Biochemist: Which surface of this PilZ domain-containing protein from Desulfobotulus does the binder cover? Here are both chains.

Target: MIRENRKWPRVYFSAKDEVAGEIRIKEELIFSARVLNISEGGLALSLETEPETSFKRGDRFQLKALKGKEMLVLTAPAVMEVRWVTVYEGFKKTGLGCAFLYMIPPDRNRIRRFMEKC

Starting 84-residue minibinder: MVDVNIFKDPDGNLIIEFDSGVRIRFPADPDDTVHVEFTGPNKELASALKYLIQLLKRLSEENKEAVDEIIDQLMTLLSFLKDQ

Structure prediction before any mutation:
Amino acid sequence: MIRENRKWPRVYFSAKDEVAGEIRIKEELIFSARVLNISEGGLALSLETEPETSFKRGDRFQLKALKGKEMLVLTAPAVMEVRWVTVYEGFKKTGLGCAFLYMIPPDRNRIRRFMEKC
Amino acid sequence: MVDVNIFKDPDGNLIIEFDSGVRIRFPADPDDTVHVEFTGPNKELASALKYLIQLLKRLSEENKEAVDEIIDQLMTLLSFLKDQ
């Protein structure tokens, strides 16, 4: 039986952990989103569902920082690509699954250490 | 006990239905948004979701990336249920 877990293990956060990401879309649009889970290869975000706002697979964002027990500001913003978008209608939440497309190696190490401290 | 039914509809969408009233439709078009419909939180639903997630992990070898994305979407639903 071949069992292949994800390339990188994920750390899952509860709402009590209050883990958030600072996200930049284009130069001027910055927002904060709850981070549901994270690995060295990506993360999942939660946003309030809003009628005017839509996201789609292939959209690209920059992750600038992670806020948890400690603040992690990346040396260079990581480029993320949306891999899935799901509306959880009873919760009025939109989930975004994101993969890191680009992250400098020192920041990848800092992400790993952030995951270990949580 | 919540039963799970998994099938494709005539349009090619993948449907996962829980007899508790939760229904998930993964569109045949990968650019379309997935919508999860439910009537409210349910502890029996959380147990059924955990079982389904474990089953999918065991069955994932041939389409691992697509199955992992489905698992992630289900894990997210589970997170929101636990937040209740």

Structural biologist: A strand edge and the surface beside it. The binder's fourth strand pairs with target V85, V87 and E89, while its second helix lies across target Y12, L36, W84, Y88 and F91, near several arginines. All structures and binding effects here are computed predictions, presumably reasonable but never measured.

Biochemist: Each trial mutates the parent, the best binder so far. Say we introduce D68->K and Q84->F. Gain, loss or no real change?

Structural biologist: A large predicted loss. In the parent, helix residue D68 grazes target R6 and terminal Q84 rests on target F91. The variant has no reliable placement. Lysine near arginine might be repelled, but either mutation could be responsible.

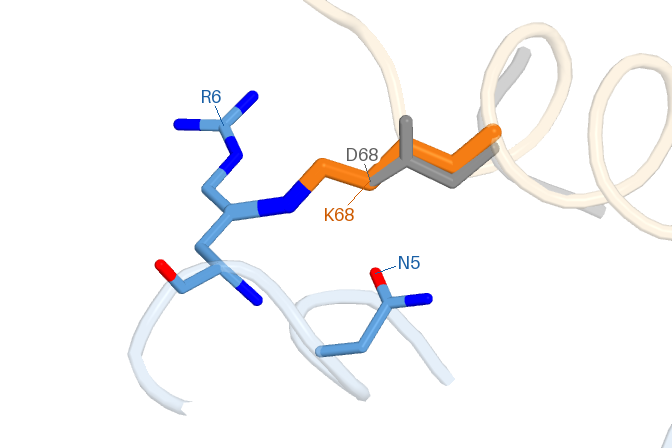
D68->K near target N5 and R6, with the old side chain gray, the new one orange and target residues blue. Here and below, any dashes link polar atoms that lie close in one sampled model; the description keeps to bonds found in a majority of the models.

Biochemist: Do V36->L and E65->R cost us anything?

Structural biologist: Yes, predicted binding falls. On the pairing strand, L36 keeps target Y88 and reaches T86, but loses valine's backbone hydrogen bond to target E89. Helix position 65 makes no steady contact either way. Valine may suit the strand better, though neither mutation is isolated.

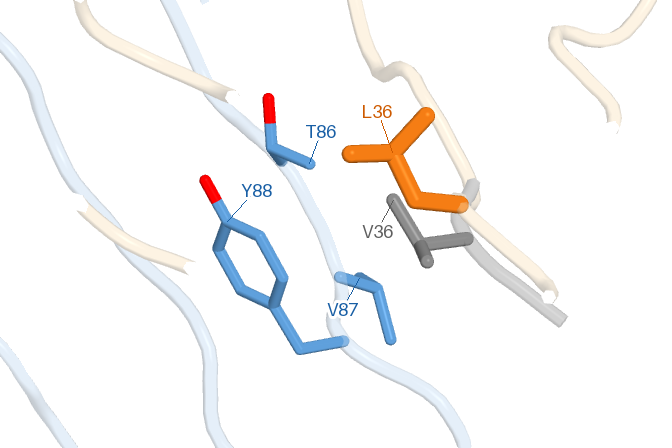
V36->L beside target T86, V87 and Y88.

Biochemist: How does L78->Y stack up against the parent?

Structural biologist: Behind it, as modelled. Neither side chain at this helix position holds a target contact, and binder T33 even gains one with target V87. The contacts don't explain the loss.

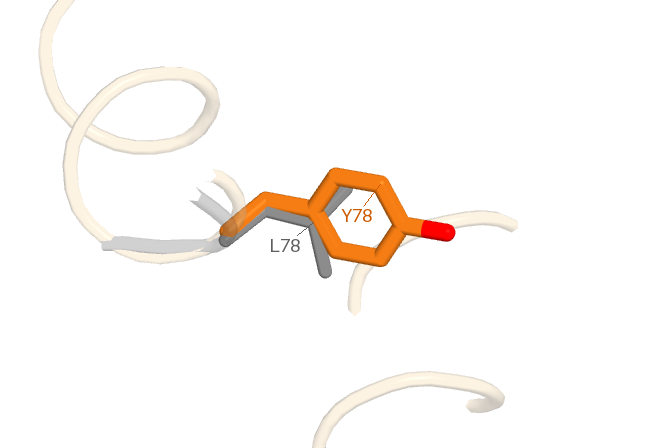
L78->Y, with no target residue close enough to draw.

Biochemist: Say we make M75->F and L77->R. Gain, loss or neither?

Structural biologist: A large computed loss, with no trustworthy pose. These helix residues originally lie against target Y12 and Y88, respectively. A rigid ring may fit poorly, or arginine may bring charge into nonpolar packing.

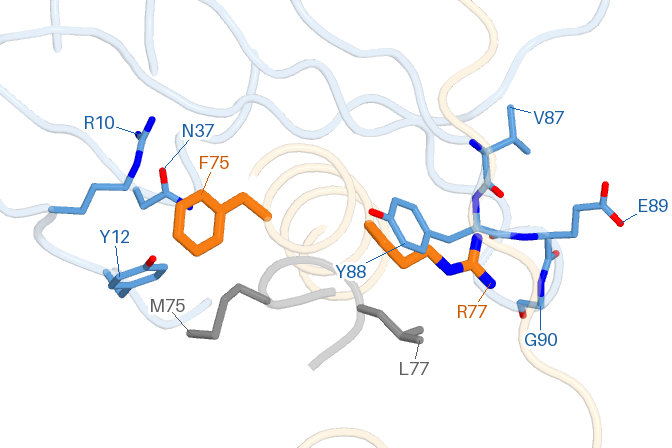
M75->F and L77->R laid onto the parent's pose, near target Y12 and Y88.

Biochemist: Does Q73->K cost us binding?

Structural biologist: Yes, in the prediction. Lysine keeps this helix position's contact with target W84 and its hydrogen bond with Y88 involving backbone, but loses the one to target T86. Glutamine's amide both donates and accepts hydrogen bonds, which probably suits this spot.

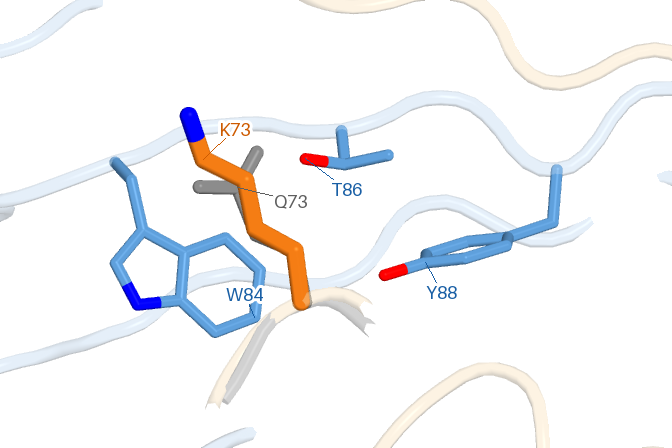
Q73->K among target W84, T86 and Y88.

Biochemist: How do E61->I and F80->R compare with the parent?

Structural biologist: Far behind, computationally, with no dependable pose. Loop residue E61 hydrogen-bonds to the backbone of target I2, which isoleucine's side chain cannot do. Helix residue F80 nestles among target L36, S46, Y88, F91 and K93, a largely nonpolar site likely to disfavor arginine. Either change could matter.

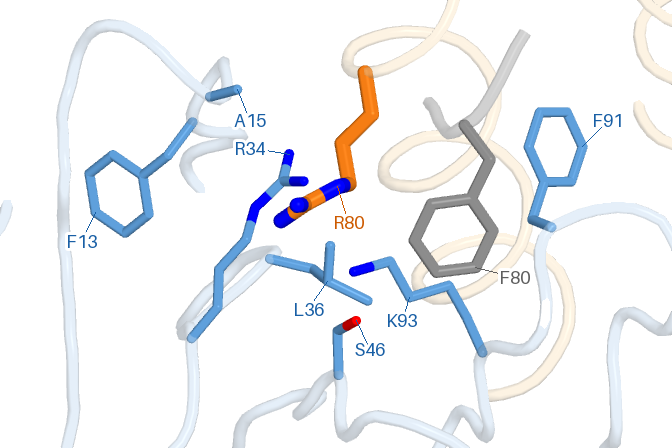
F80->R laid onto the parent's pose, near target L36, S46, F91 and K93.

Biochemist: Say we put in T33->P and H35->R. Gain, loss or little change?

Structural biologist: A predicted gain, making this the parent. Just before the strand, proline keeps threonine's contact with target V85 and adds V87. R35 still touches V87 and turns histidine's hydrogen bond with target E89 into a salt bridge. Charge pairing and a stiffer loop may both help.

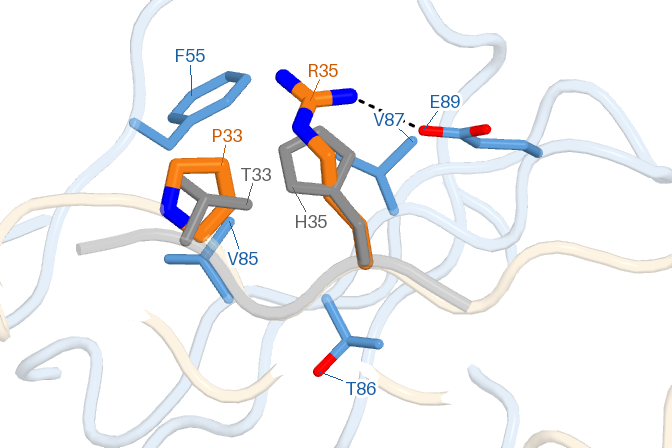
H35->R and T33->P along target V85, V87 and E89.

Biochemist: Does S79->I cost anything?

Structural biologist: No, predicted binding improves, and we carry it forward. Serine on the helix only brushes target L36, whereas isoleucine settles against target Y12, plausibly burying more nonpolar surface. Binder D72 also gains packing with target R10, and binder D83 a hydrogen bond to target A15's backbone.

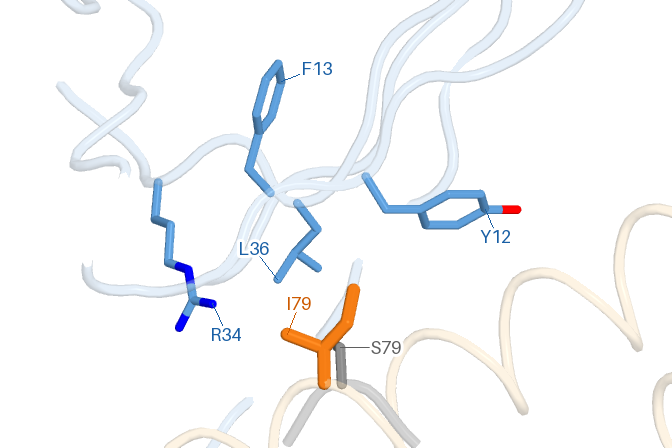
S79->I near target Y12 and L36.

Biochemist: Where do V34->H and T76->D stand?

Structural biologist: Far behind in the model, without a credible pose. Strand residue V34 pairs its backbone with target V85 and V87 and touches T86, while helix residue T76 meets target Y88. Histidine might disturb the pairing, or aspartate might bury a charge.

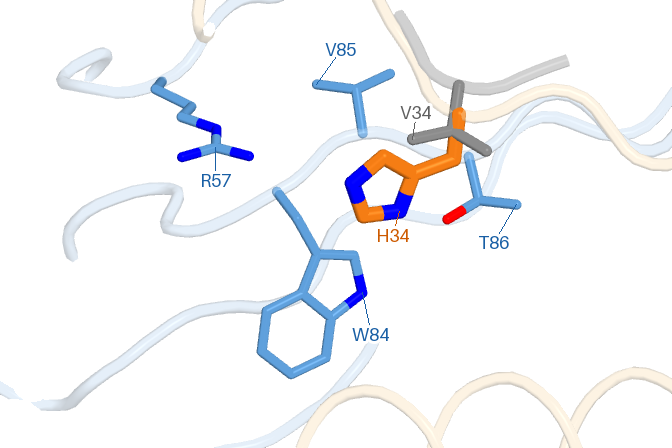
V34->H near target W84, V85 and T86.

Biochemist: Say we try E69->S and D72->E on the helix. Gain, loss or neither?

Structural biologist: No real predicted change, so the parent stays. S69 barely reaches target W84, and salt bridges from binder E69 and E65 to target R83 disappear. E72 keeps the bridge to target R10, trading a hydrogen bond with target Y12 for bonds with N37 and W84. The R83 bridges may be dispensable, or the changes may cancel.

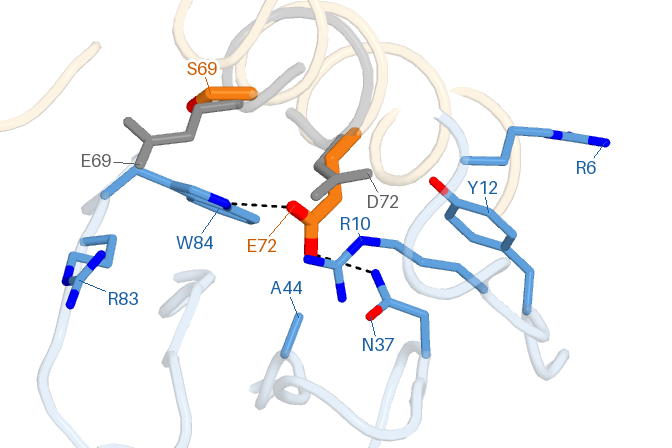
D72->E and E69->S near target R10, N37, R83 and W84.

Biochemist: Is there a cost to F80->H and Q84->N?

Structural biologist: Yes, a large predicted one, with no convincing placement. Histidine is smaller and more polar than the phenylalanine filling the site between target L36, Y88 and F91. Asparagine shortens the binder's terminal contact with F91. I suspect F80, but it is never changed alone.

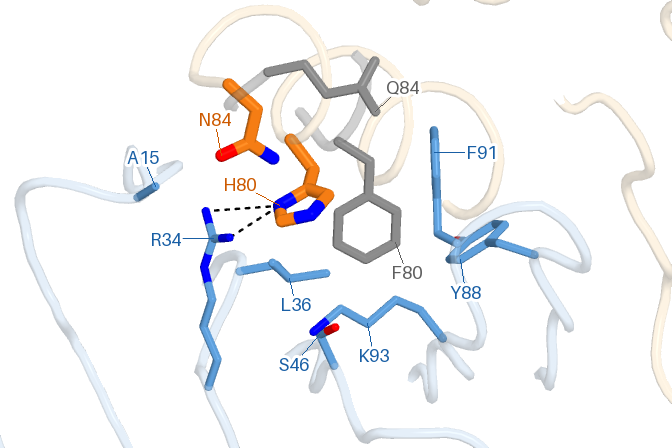
F80->H and Q84->N near target L36, Y88 and F91.

Biochemist: How does D83->E stack up?

Structural biologist: Roughly level, as computed, and it isn't kept. At the helix's end, either acid bridges to target R34 and hydrogen-bonds to target A15's backbone. Glutamate adds packing on A15, while binder F80 loses target S46. Either length seems to serve.

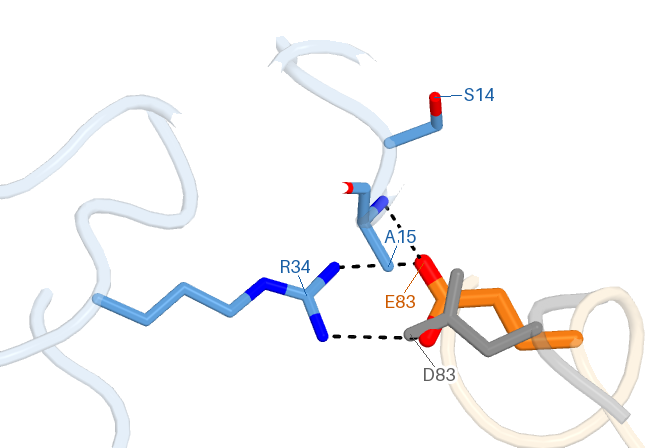
D83->E beside target S14, A15 and R34.

Biochemist: Say we introduce D72->Y. Gain, loss or no change?

Structural biologist: A predicted loss. Tyrosine still touches target R10 and W84 and bonds to N37, but gives up the R10 salt bridge and Y12 hydrogen bond. Despite new contacts elsewhere, binder V36 loses its packing on target Y88, and binder F38 on G90 and F91. Since the glutamate variant held level, charge or fit probably matters here.

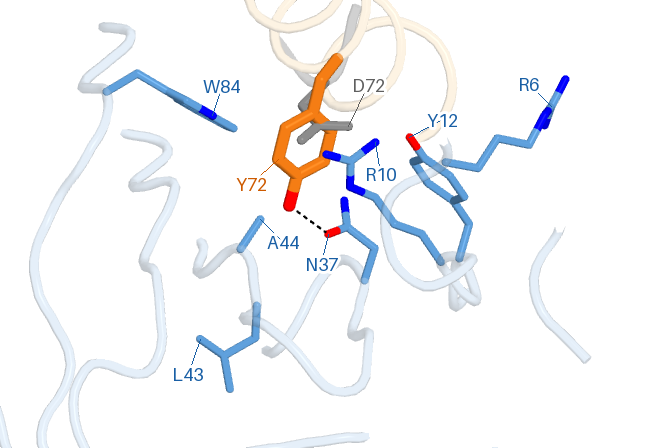
D72->Y among target R10, Y12, N37 and W84.

Biochemist: Do K57->E and T76->V cost us anything?

Structural biologist: No, modelled binding rises, and both enter the parent. Binder position 57, on the first helix, loses a backbone hydrogen bond with target N5. Valine replaces threonine's hydroxyl with a methyl and extends its packing from target Y88 to L36 and W84. That nonpolar fit is a plausible cause, though E57 might help by complementing the target's positive charge.

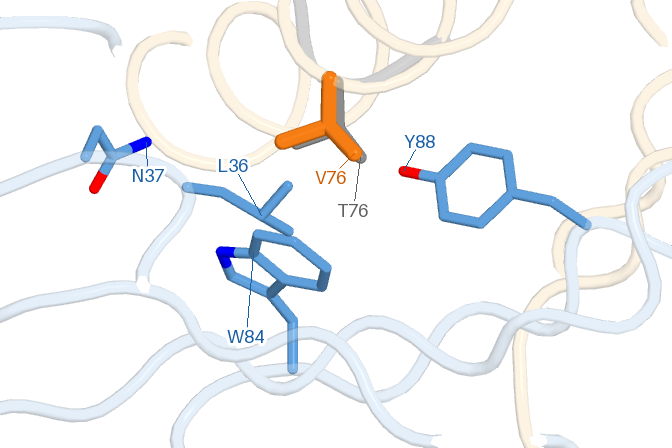
T76->V among target L36, W84 and Y88.

Biochemist: How do V34->S and M75->E compare?

Structural biologist: Far behind, by prediction. S34 keeps its backbone bond to target V87 but loses V85 and T86, and binder V36 loses its bond to target E89. E75 still touches target Y12, adding a hydrogen bond there and a salt bridge to target R6. Further salt bridges appear too, but apparently cannot offset the frayed strand pairing.

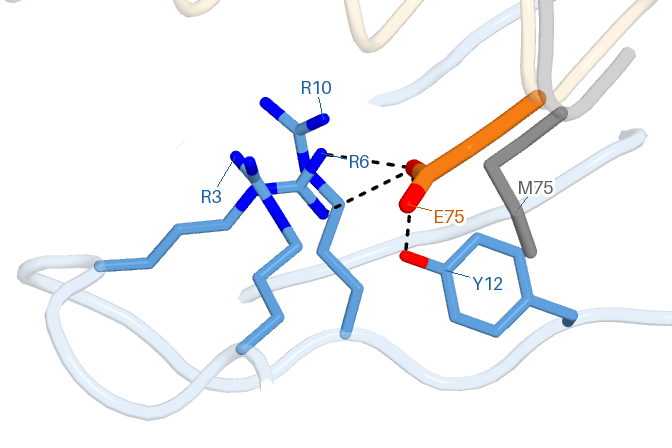
M75->E near target R6, R10 and Y12.

Biochemist: Say we make V36->M and A48->Q. Gain, loss or neither?

Structural biologist: A large computed loss. M36 retains valine's backbone bonds and Y88 contact and adds target T86. Binder R35 gains packing on target E89, while binder F38 loses target G90. Position 48, on the first helix, has no steady contact before or after. These small shifts hardly explain the drop.

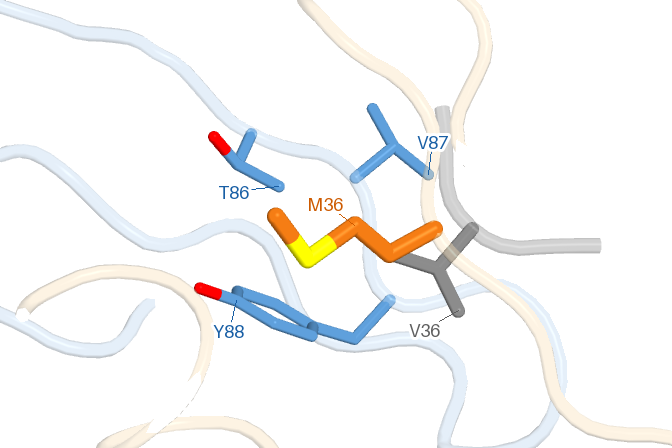
V36->M beside target T86, V87 and Y88.

Biochemist: Does V36->M with L78->Y cost us binding?

Structural biologist: Yes, heavily in the prediction. The same contact shifts recur, and Y78 remains off the interface. L78->Y was already unfavorable alone, so methionine cannot take all the blame.

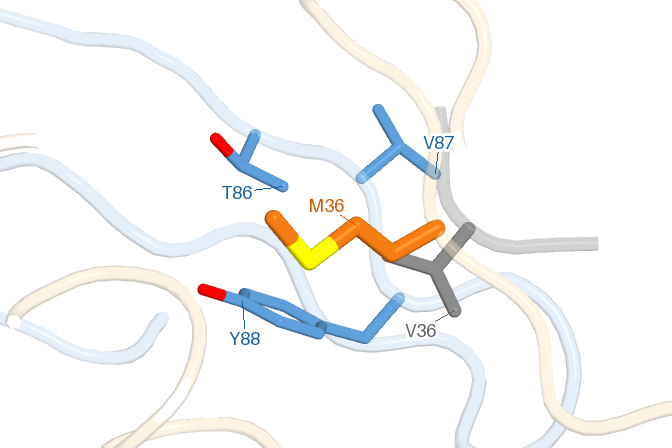
V36->M, in the variant with L78->Y, near target T86, V87 and Y88.

Biochemist: How does V34->S with V36->M stack up?

Structural biologist: Far behind, as modelled. This time S34 keeps all of valine's contacts and M36 again adds target T86, so lost pairing cannot be the general explanation. Branched valine favors strand geometry, and replacing it may weaken the binder's own sheet.

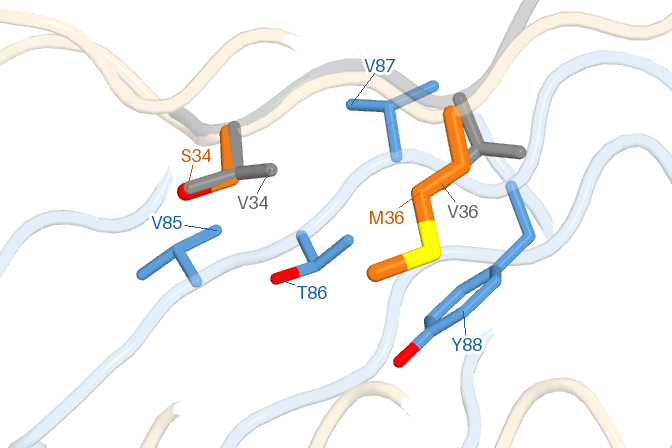
V36->M and V34->S along target V85, T86, V87 and Y88.

Biochemist: Which design comes out best overall?

Structural biologist: The one carrying T33->P, H35->R, K57->E, T76->V and S79->I. Its predicted binding is far better than the start's, with a confidently modelled interface.

Final sequence: MVDVNIFKDPDGNLIIEFDSGVRIRFPADPDDPVRVEFTGPNKELASALKYLIQLLERLSEENKEAVDEIIDQLMVLLIFLKDQ

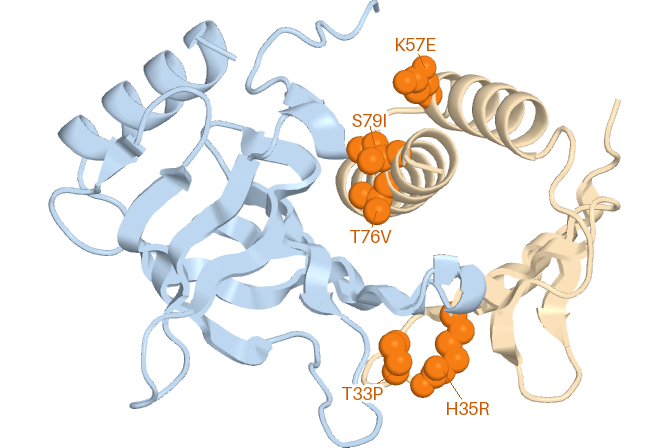
The final complex, with the target pale blue, the binder pale orange and side chains that differ from the start as orange spheres.

Biochemist: So what does this target want from a binder?

Structural biologist: The predictions favor a strand paired with target V85, V87 and E89, with valines at binder positions 34 and 36, proline at 33 and arginine at 35 facing E89. On the helix, they favor nonpolar side chains: M75 and I79 against target Y12, V76 against L36, W84 and Y88, L77 against Y88, and aromatic F80 between L36, Y88 and F91. Around that core, they favor Q73's amide for target T86 and acids at binder 72 and 83 for target R10 and R34.

They disfavor lysine at 73 and tyrosine at 72 or 78. Replacing the strand valines, or putting charged or polar residues into the nonpolar core, also looks best avoided, although that evidence comes from paired mutations.